User: The target is a transcriptional regulatory protein from Christensenella: MGGWVPAIKRRKDGTFMRIMVDNLAVDIDNRTVRRGDEDIRLTAKEYEVLKYLALHKDKIVSRAELLEHVWDCDYDCFSNVVDVYIRFLRAKIDDGHQKKLIKTFRKQGYSLTA

The starting antibody Fv, numbered sequentially along its heavy (HC) and light (LC) chains, is: VH: QVQLQESGPGLVKPSETLSLTCTVSGFSISDAAIHWVRQAPGKGLEWLGVIDGKGIKFYNTPFTSRLTISVDTSKNQFSLKLSSVTAADTAVYYCARDDRDSILHWGQGTLVTVSS VL: EIVLTQSPDFQSVTPKEKVTITCRASQSVGTDLHWYQQKPDQSPKLLIKHASELDSGIPSRFSGSGSGTDFTLTINSLEAEDAATYYCQQNNNLPFTFGQGTKLEIK

Advisor: Everything said here about structures and binding comes from computational prediction, not measurement.

User: The first design is HC D98N/S102T with LC N92R. HC Asp98 grazes target Phe88, HC Ser102 hydrogen-bonds to target Glu46 and Lys92, and LC Asn92 brushes target Thr43, Ala44, Lys45 and Tyr85. What happens?

Advisor: Predicted affinity is about the same, so the starting sequence remains the template, the best design so far. HC Thr102 keeps the hydrogen bonds and meets target Phe88. LC Arg92 rests on target Ala44 and bonds through its backbone to Tyr85, but LC Asn93 loses its hydrogen bond to target Trp71, perhaps offsetting those gains.

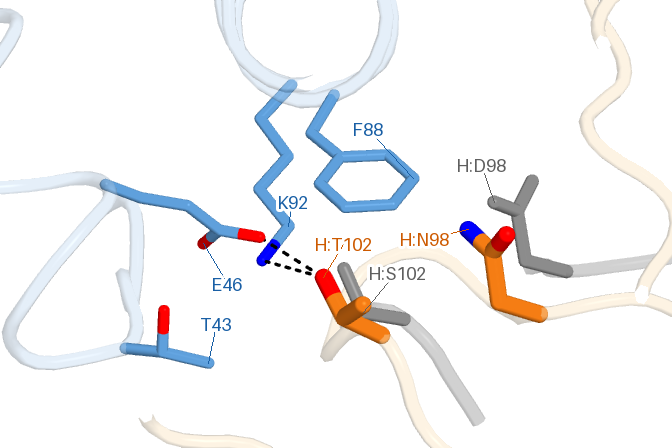
HC S102T/D98N, with old side chains gray, new ones orange, and target Thr43, Glu46, Phe88 and Lys92 blue. Throughout, dashed lines are the polar contacts of just the one model drawn; some don't hold up in repeat predictions, and the text doesn't count them.

User: What about HC D52N/K57D/F58V? HC Asp52 lies against target Arg87, the HC Lys57 backbone bonds to target Asn80, and HC Phe58 covers target Phe78 and Val81.

Advisor: This is expected to reduce affinity. No reliable pose emerges, but losing an acid beside arginine and a ring over nonpolar residues could both contribute.

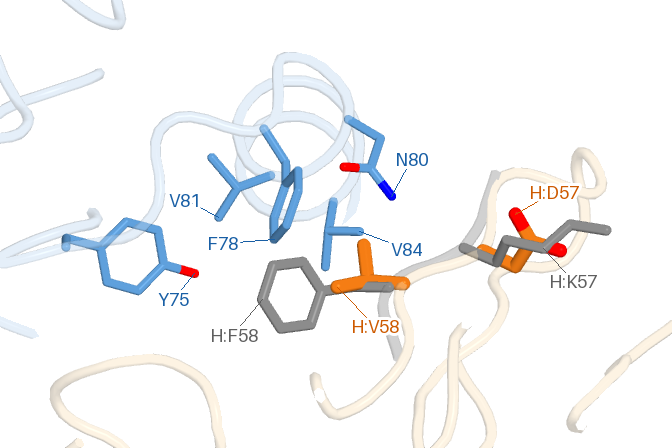
HC F58V/K57D on the template's pose, near target Tyr75, Phe78, Asn80 and Val81.

User: And HC K57M/R100P with LC N92L? HC Lys57 and LC Asn92 sit as before, while HC Arg100 forms a salt bridge with target Glu38 and bonds to the Lys92 backbone.

Advisor: These substitutions are expected to enhance affinity, and the design becomes the template. HC Met57 keeps the backbone bond, while HC Pro100 gives up the arginine's contacts and only grazes target Ala91. LC Leu92 lies against target Ala44 and Lys45, its backbone bonding to Tyr85. That packing may help, but no substitution can be credited alone.

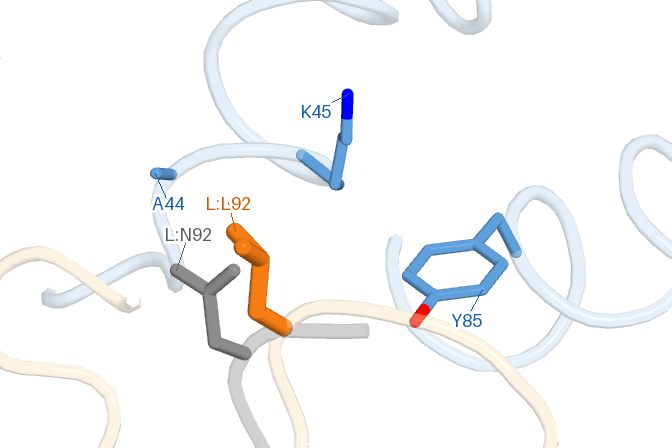
LC N92L beside target Ala44, Lys45 and Tyr85.

User: How does HC I56L/F58L with LC N91S fare? In this template, HC Ile56 touches target Asn80 and Asp83, HC Phe58 meets target Tyr75 and Val81, and LC Asn91 skims target Thr43 and Tyr85.

Advisor: Affinity is expected to be greatly reduced. The binder's placement is uncertain, though the result suggests that shape may matter even among hydrophobic side chains.

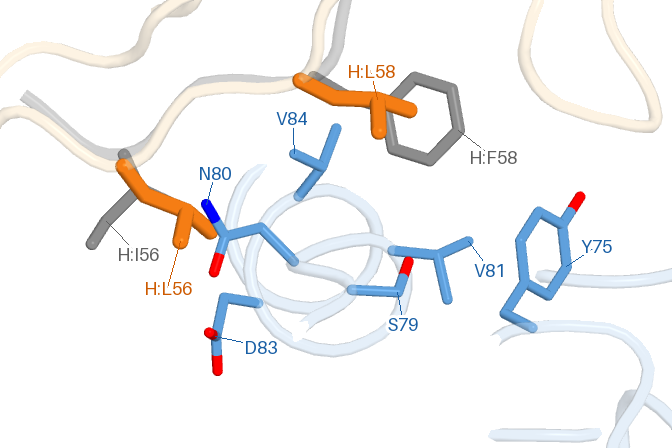
HC F58L/I56L on the template's pose, near target Tyr75, Asn80, Val81 and Asp83.

User: What does HC H35W do alone? The histidine only just reaches target Phe88.

Advisor: It is expected to reduce affinity sharply. There is no dependable model of the complex, but the bulkier indole probably lacks room.

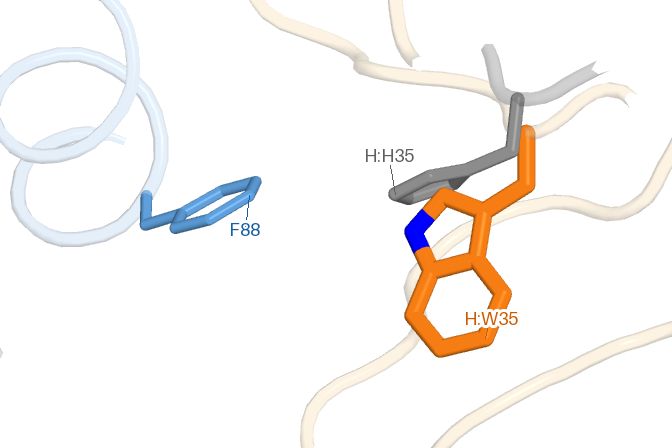
HC H35W beside target Phe88.

User: And HC D98T, where the aspartate now rests against target Phe88?

Advisor: A large reduction in affinity is expected, with the contacts unresolved. Threonine branches close to the backbone, which may distort the loop or fit poorly against the ring.

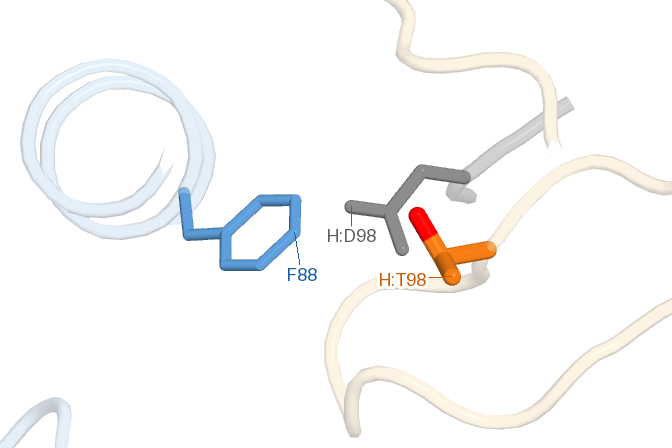
HC D98T beside target Phe88.

User: What of HC S30H/F58I/D98S? HC Ser30 brushes target Arg87, HC Phe58 meets target Tyr75 and Val81, and HC Asp98 touches target Phe88.

Advisor: This design is expected to reduce affinity greatly and cannot be placed reliably. Smaller side chains at HC 58 and 98 may leave nonpolar target surface uncovered.

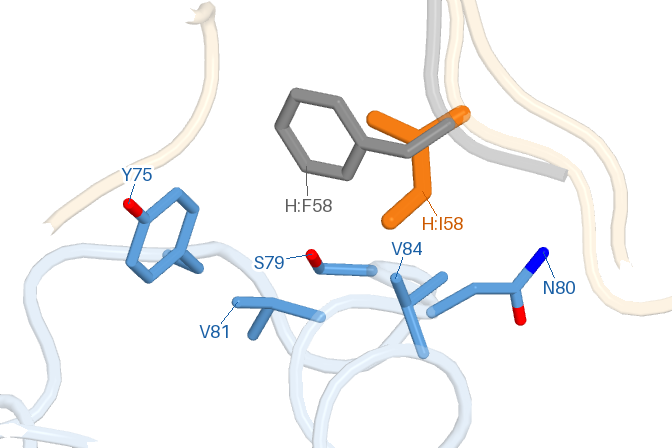
HC F58I on the template's pose, near target Tyr75, Val81 and Val84.

User: How about HC D31E/D98N with LC F96W? The HC Asp31 backbone bonds to target Arg87, while HC Asp98 and LC Phe96 both touch target Phe88.

Advisor: Little change in affinity is expected, so the template stays. LC Trp96 keeps the contact with target Phe88, HC Asn98 loosens it, and HC Glu31 lies against the like-charged target Asp95. These conservative exchanges seem tolerated together.

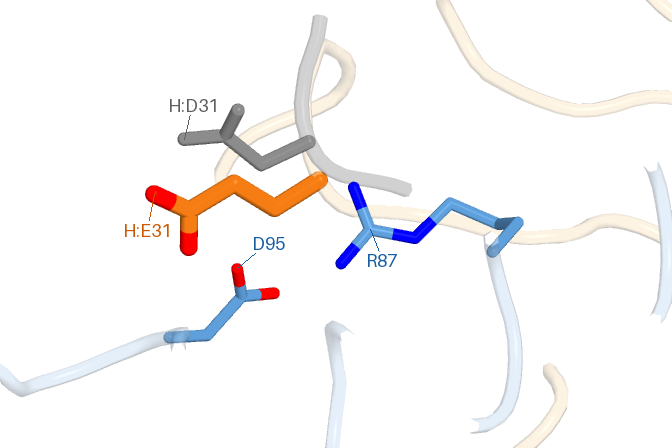
HC D31E beside target Arg87 and Asp95.

User: LC His50 leans on target Arg41. What follows from LC H50D?

Advisor: Affinity is expected to fall steeply, and no trustworthy pose results. An acid near arginine looks attractive, but the short aspartate may be unable to replace the ring's packing.

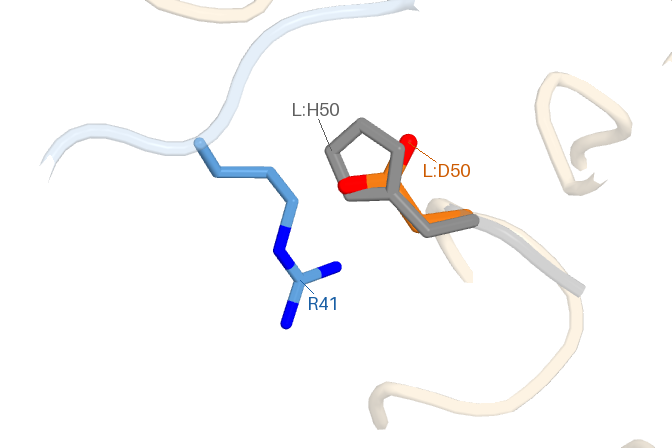
LC H50D on the template's pose, near target Arg41.

User: And HC F58N with LC L92W/L94F? HC Phe58 meets target Tyr75 and Val81, LC Leu92 touches target Ala44 and Lys45, and LC Leu94 nestles against target Val81, Val84 and Tyr85.

Advisor: The combination is expected to reduce affinity severely. Its geometry is uncertain, but it may crowd the LC loop while removing a hydrophobic HC contact.

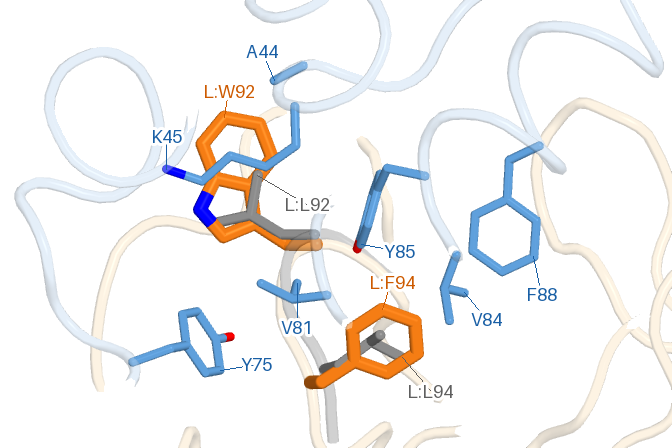
LC L94F/L92W on the template's pose, near target Ala44, Lys45, Val81, Val84 and Tyr85.

User: What about HC V50L/D98L/P100R? HC Val50 touches target Val84, HC Asp98 touches target Phe88, and HC Pro100 grazes target Ala91.

Advisor: Enhanced affinity is expected, making this the template. HC Leu50 and Leu98 lie against target Val84 and Phe88, respectively. The restored HC Arg100 pairs with target Glu38 and hydrogen-bonds to the backbone of Ala91 and Lys92. Leucine plausibly suits an aromatic neighbor better than a charged aspartate does, though each substitution's share is unknown.

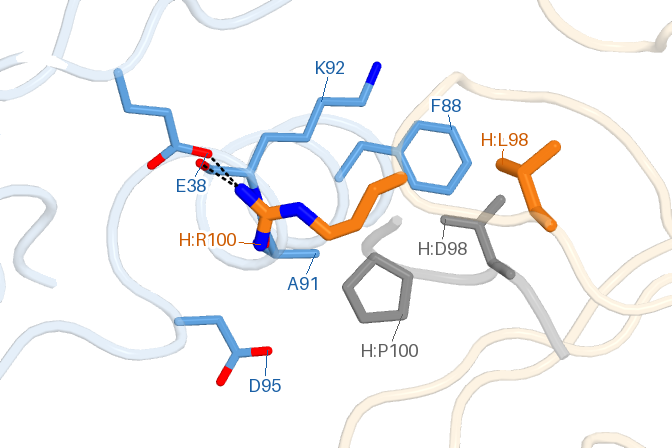
HC P100R/D98L beside target Glu38, Phe88, Ala91 and Lys92.

User: How does HC F58R/D101N with LC E53D compare? HC Phe58 rests on target Val81, HC Asp101 skims target Arg41 and Lys92, and LC Glu53 forms a salt bridge with target Arg41.

Advisor: It is expected to reduce affinity greatly, leaving the binding mode unclear. A charge beside valine may be costly, and the shorter LC acid may miss its partner.

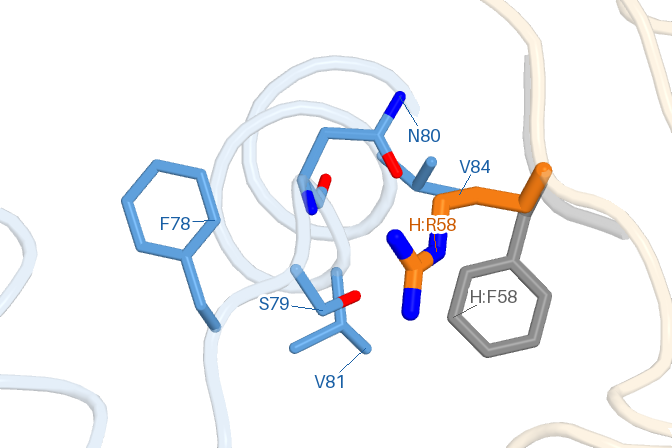
HC F58R on the template's pose, near target Phe78, Val81 and Val84.

User: And HC D52S/D101E with LC D32F? HC Asp52 forms a salt bridge with target Arg87, HC Asp101 sits as before, and LC Asp32 touches target Thr43 and bonds to the Ala44 backbone.

Advisor: Much reduced affinity is expected. The new contacts cannot be read reliably, but serine cannot make that salt bridge, nor phenylalanine that hydrogen bond, which may explain the loss.

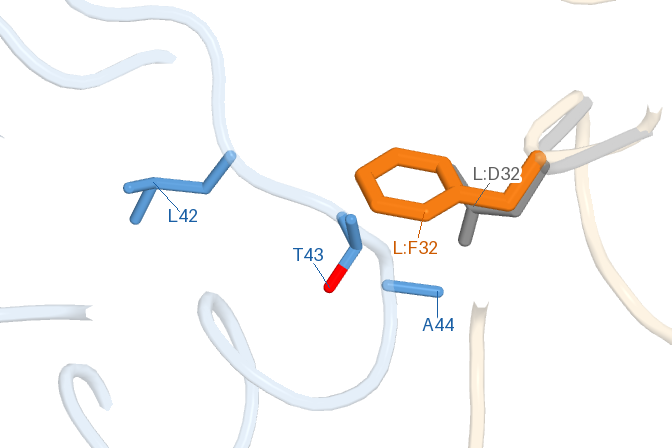
LC D32F on the template's pose, near target Leu42, Thr43 and Ala44.

User: What does HC D31E do by itself? Here the aspartate sits near target Asp95, another acid.

Advisor: Predicted affinity is essentially unchanged, and the template is kept. HC Glu31 only brushes target Arg87 and Asp95, suggesting a peripheral position.

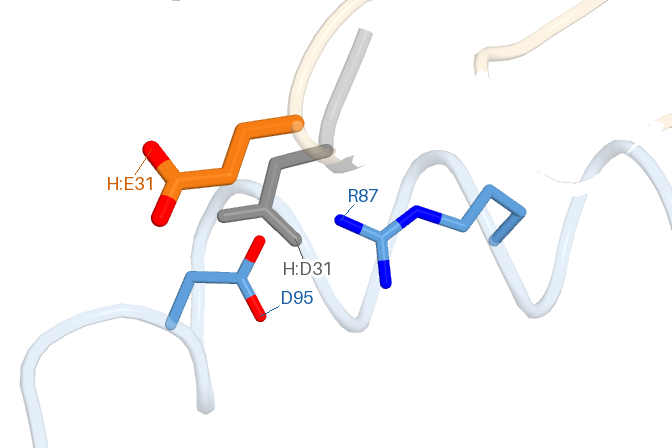
HC D31E with target Arg87 and Asp95.

User: What about LC N91T/L92D/L94W? LC Asn91 grazes target Thr43, LC Leu92 touches target Ala44, and LC Leu94 lies against target Val84 and Tyr85.

Advisor: This is expected to reduce affinity strongly. LC Asp92 bonds to the target Lys45 backbone and LC Trp94 additionally reaches target Phe78. HC Phe58 gains contacts too, but HC Ile56 loses target Val84 and HC Met57 loses its bond to target Asn80. The tryptophan may be displacing the neighboring HC loop.

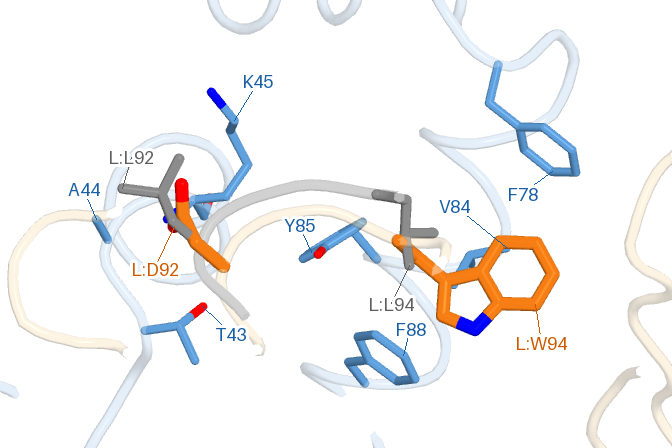
LC L94W/L92D beside target Ala44, Lys45, Phe78, Val84 and Tyr85.

User: And HC M57L with LC N93I/L94F? The HC Met57 backbone bonds to target Asn80, LC Asn93 touches target Lys45 and bonds to Trp71, and LC Leu94 meets target Val84 and Tyr85.

Advisor: A steep reduction in affinity is expected, without a credible pose. Isoleucine cannot keep the asparagine's hydrogen bond, and a ring at LC 94 may again be too bulky, though neither effect is isolated.

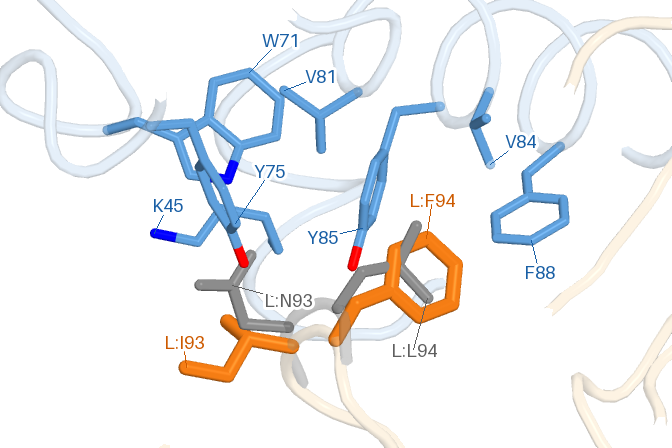
LC L94F/N93I on the template's pose, near target Lys45, Trp71, Val84 and Tyr85.

User: How does LC L92N fare alone? The leucine touches target Ala44, and its backbone bonds to target Tyr85.

Advisor: It is expected to enhance affinity and is carried into the template. LC Asn92, the starting residue, keeps that bond and adds one to the target Lys45 backbone. A small polar group probably suits this backbone better than leucine, although the same bond from aspartate does not rescue LC N91T/L92D/L94W.

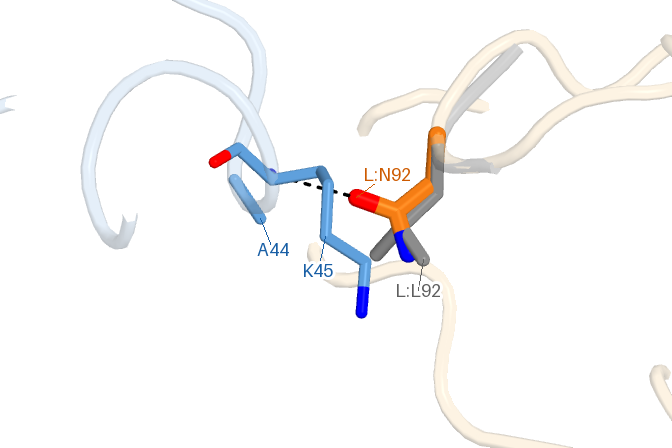
LC L92N beside target Ala44 and Lys45.

User: What of HC K54Q/F58W with LC N92Q? HC Lys54 sits near the like-charged target Arg87, HC Phe58 covers target Tyr75, Val81 and Val84, and LC Asn92 bonds as just described.

Advisor: Affinity is expected to be reduced. HC Gln54 makes no stable contact, and HC Trp58 trades target Tyr75 for Asn80. LC Gln92 touches target Ala44 and Lys45 but loses the hydrogen bonds. These shifts may outweigh any relief from charge repulsion.

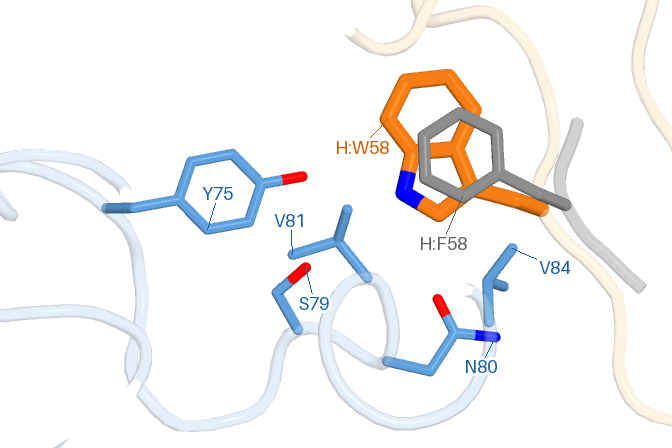
HC F58W beside target Tyr75, Asn80, Val81 and Val84.

User: Which design is best overall?

Advisor: It is the template that follows LC L92N: VH: QVQLQESGPGLVKPSETLSLTCTVSGFSISDAAIHWVRQAPGKGLEWLGLIDGKGIMFYNTPFTSRLTISVDTSKNQFSLKLSSVTAADTAVYYCARLDRDSILHWGQGTLVTVSS VL: EIVLTQSPDFQSVTPKEKVTITCRASQSVGTDLHWYQQKPDQSPKLLIKHASELDSGIPSRFSGSGSGTDFTLTINSLEAEDAATYYCQQNNNLPFTFGQGTKLEIK

It differs from the start by HC V50L/K57M/D98L, which together are expected to enhance affinity greatly.

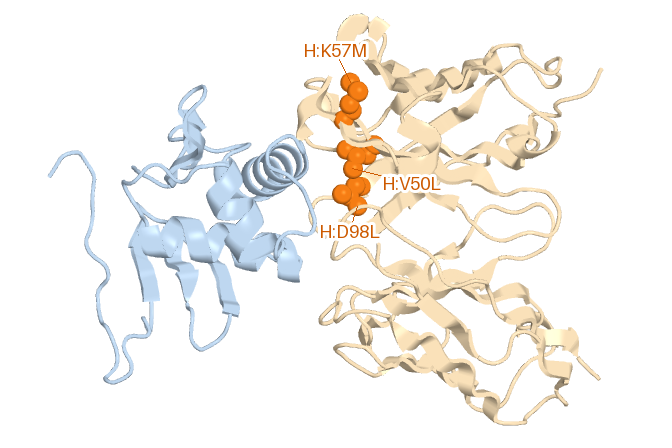
The final complex, with the target pale blue, the binder pale orange and side chains that differ from the start as orange spheres.

User: What does this target want from a binder?

Advisor: The predictions favor closely fitted hydrophobic side chains over target Val81, Val84, Tyr85 and Phe88: leucine at HC 50, HC 98 and LC 94, with HC Ile56 and Phe58.

Around that patch, they favor complementary charges, pairing HC Asp52 with target Arg87, HC Arg100 with target Glu38, and LC Glu53 with target Arg41, which also meets the LC His50 ring. Short polar side chains supply hydrogen bonds: LC Asp32 and Asn92 to the target backbone at Ala44 and Lys45, LC Asn93 to target Trp71, and HC Ser102 to target Lys92.

They disfavor HC H35W, HC D98T and LC H50D, each on its own. Replacing HC Phe58 or putting an aromatic residue at LC 94 also consistently accompanies lower predicted affinity, though always alongside other substitutions.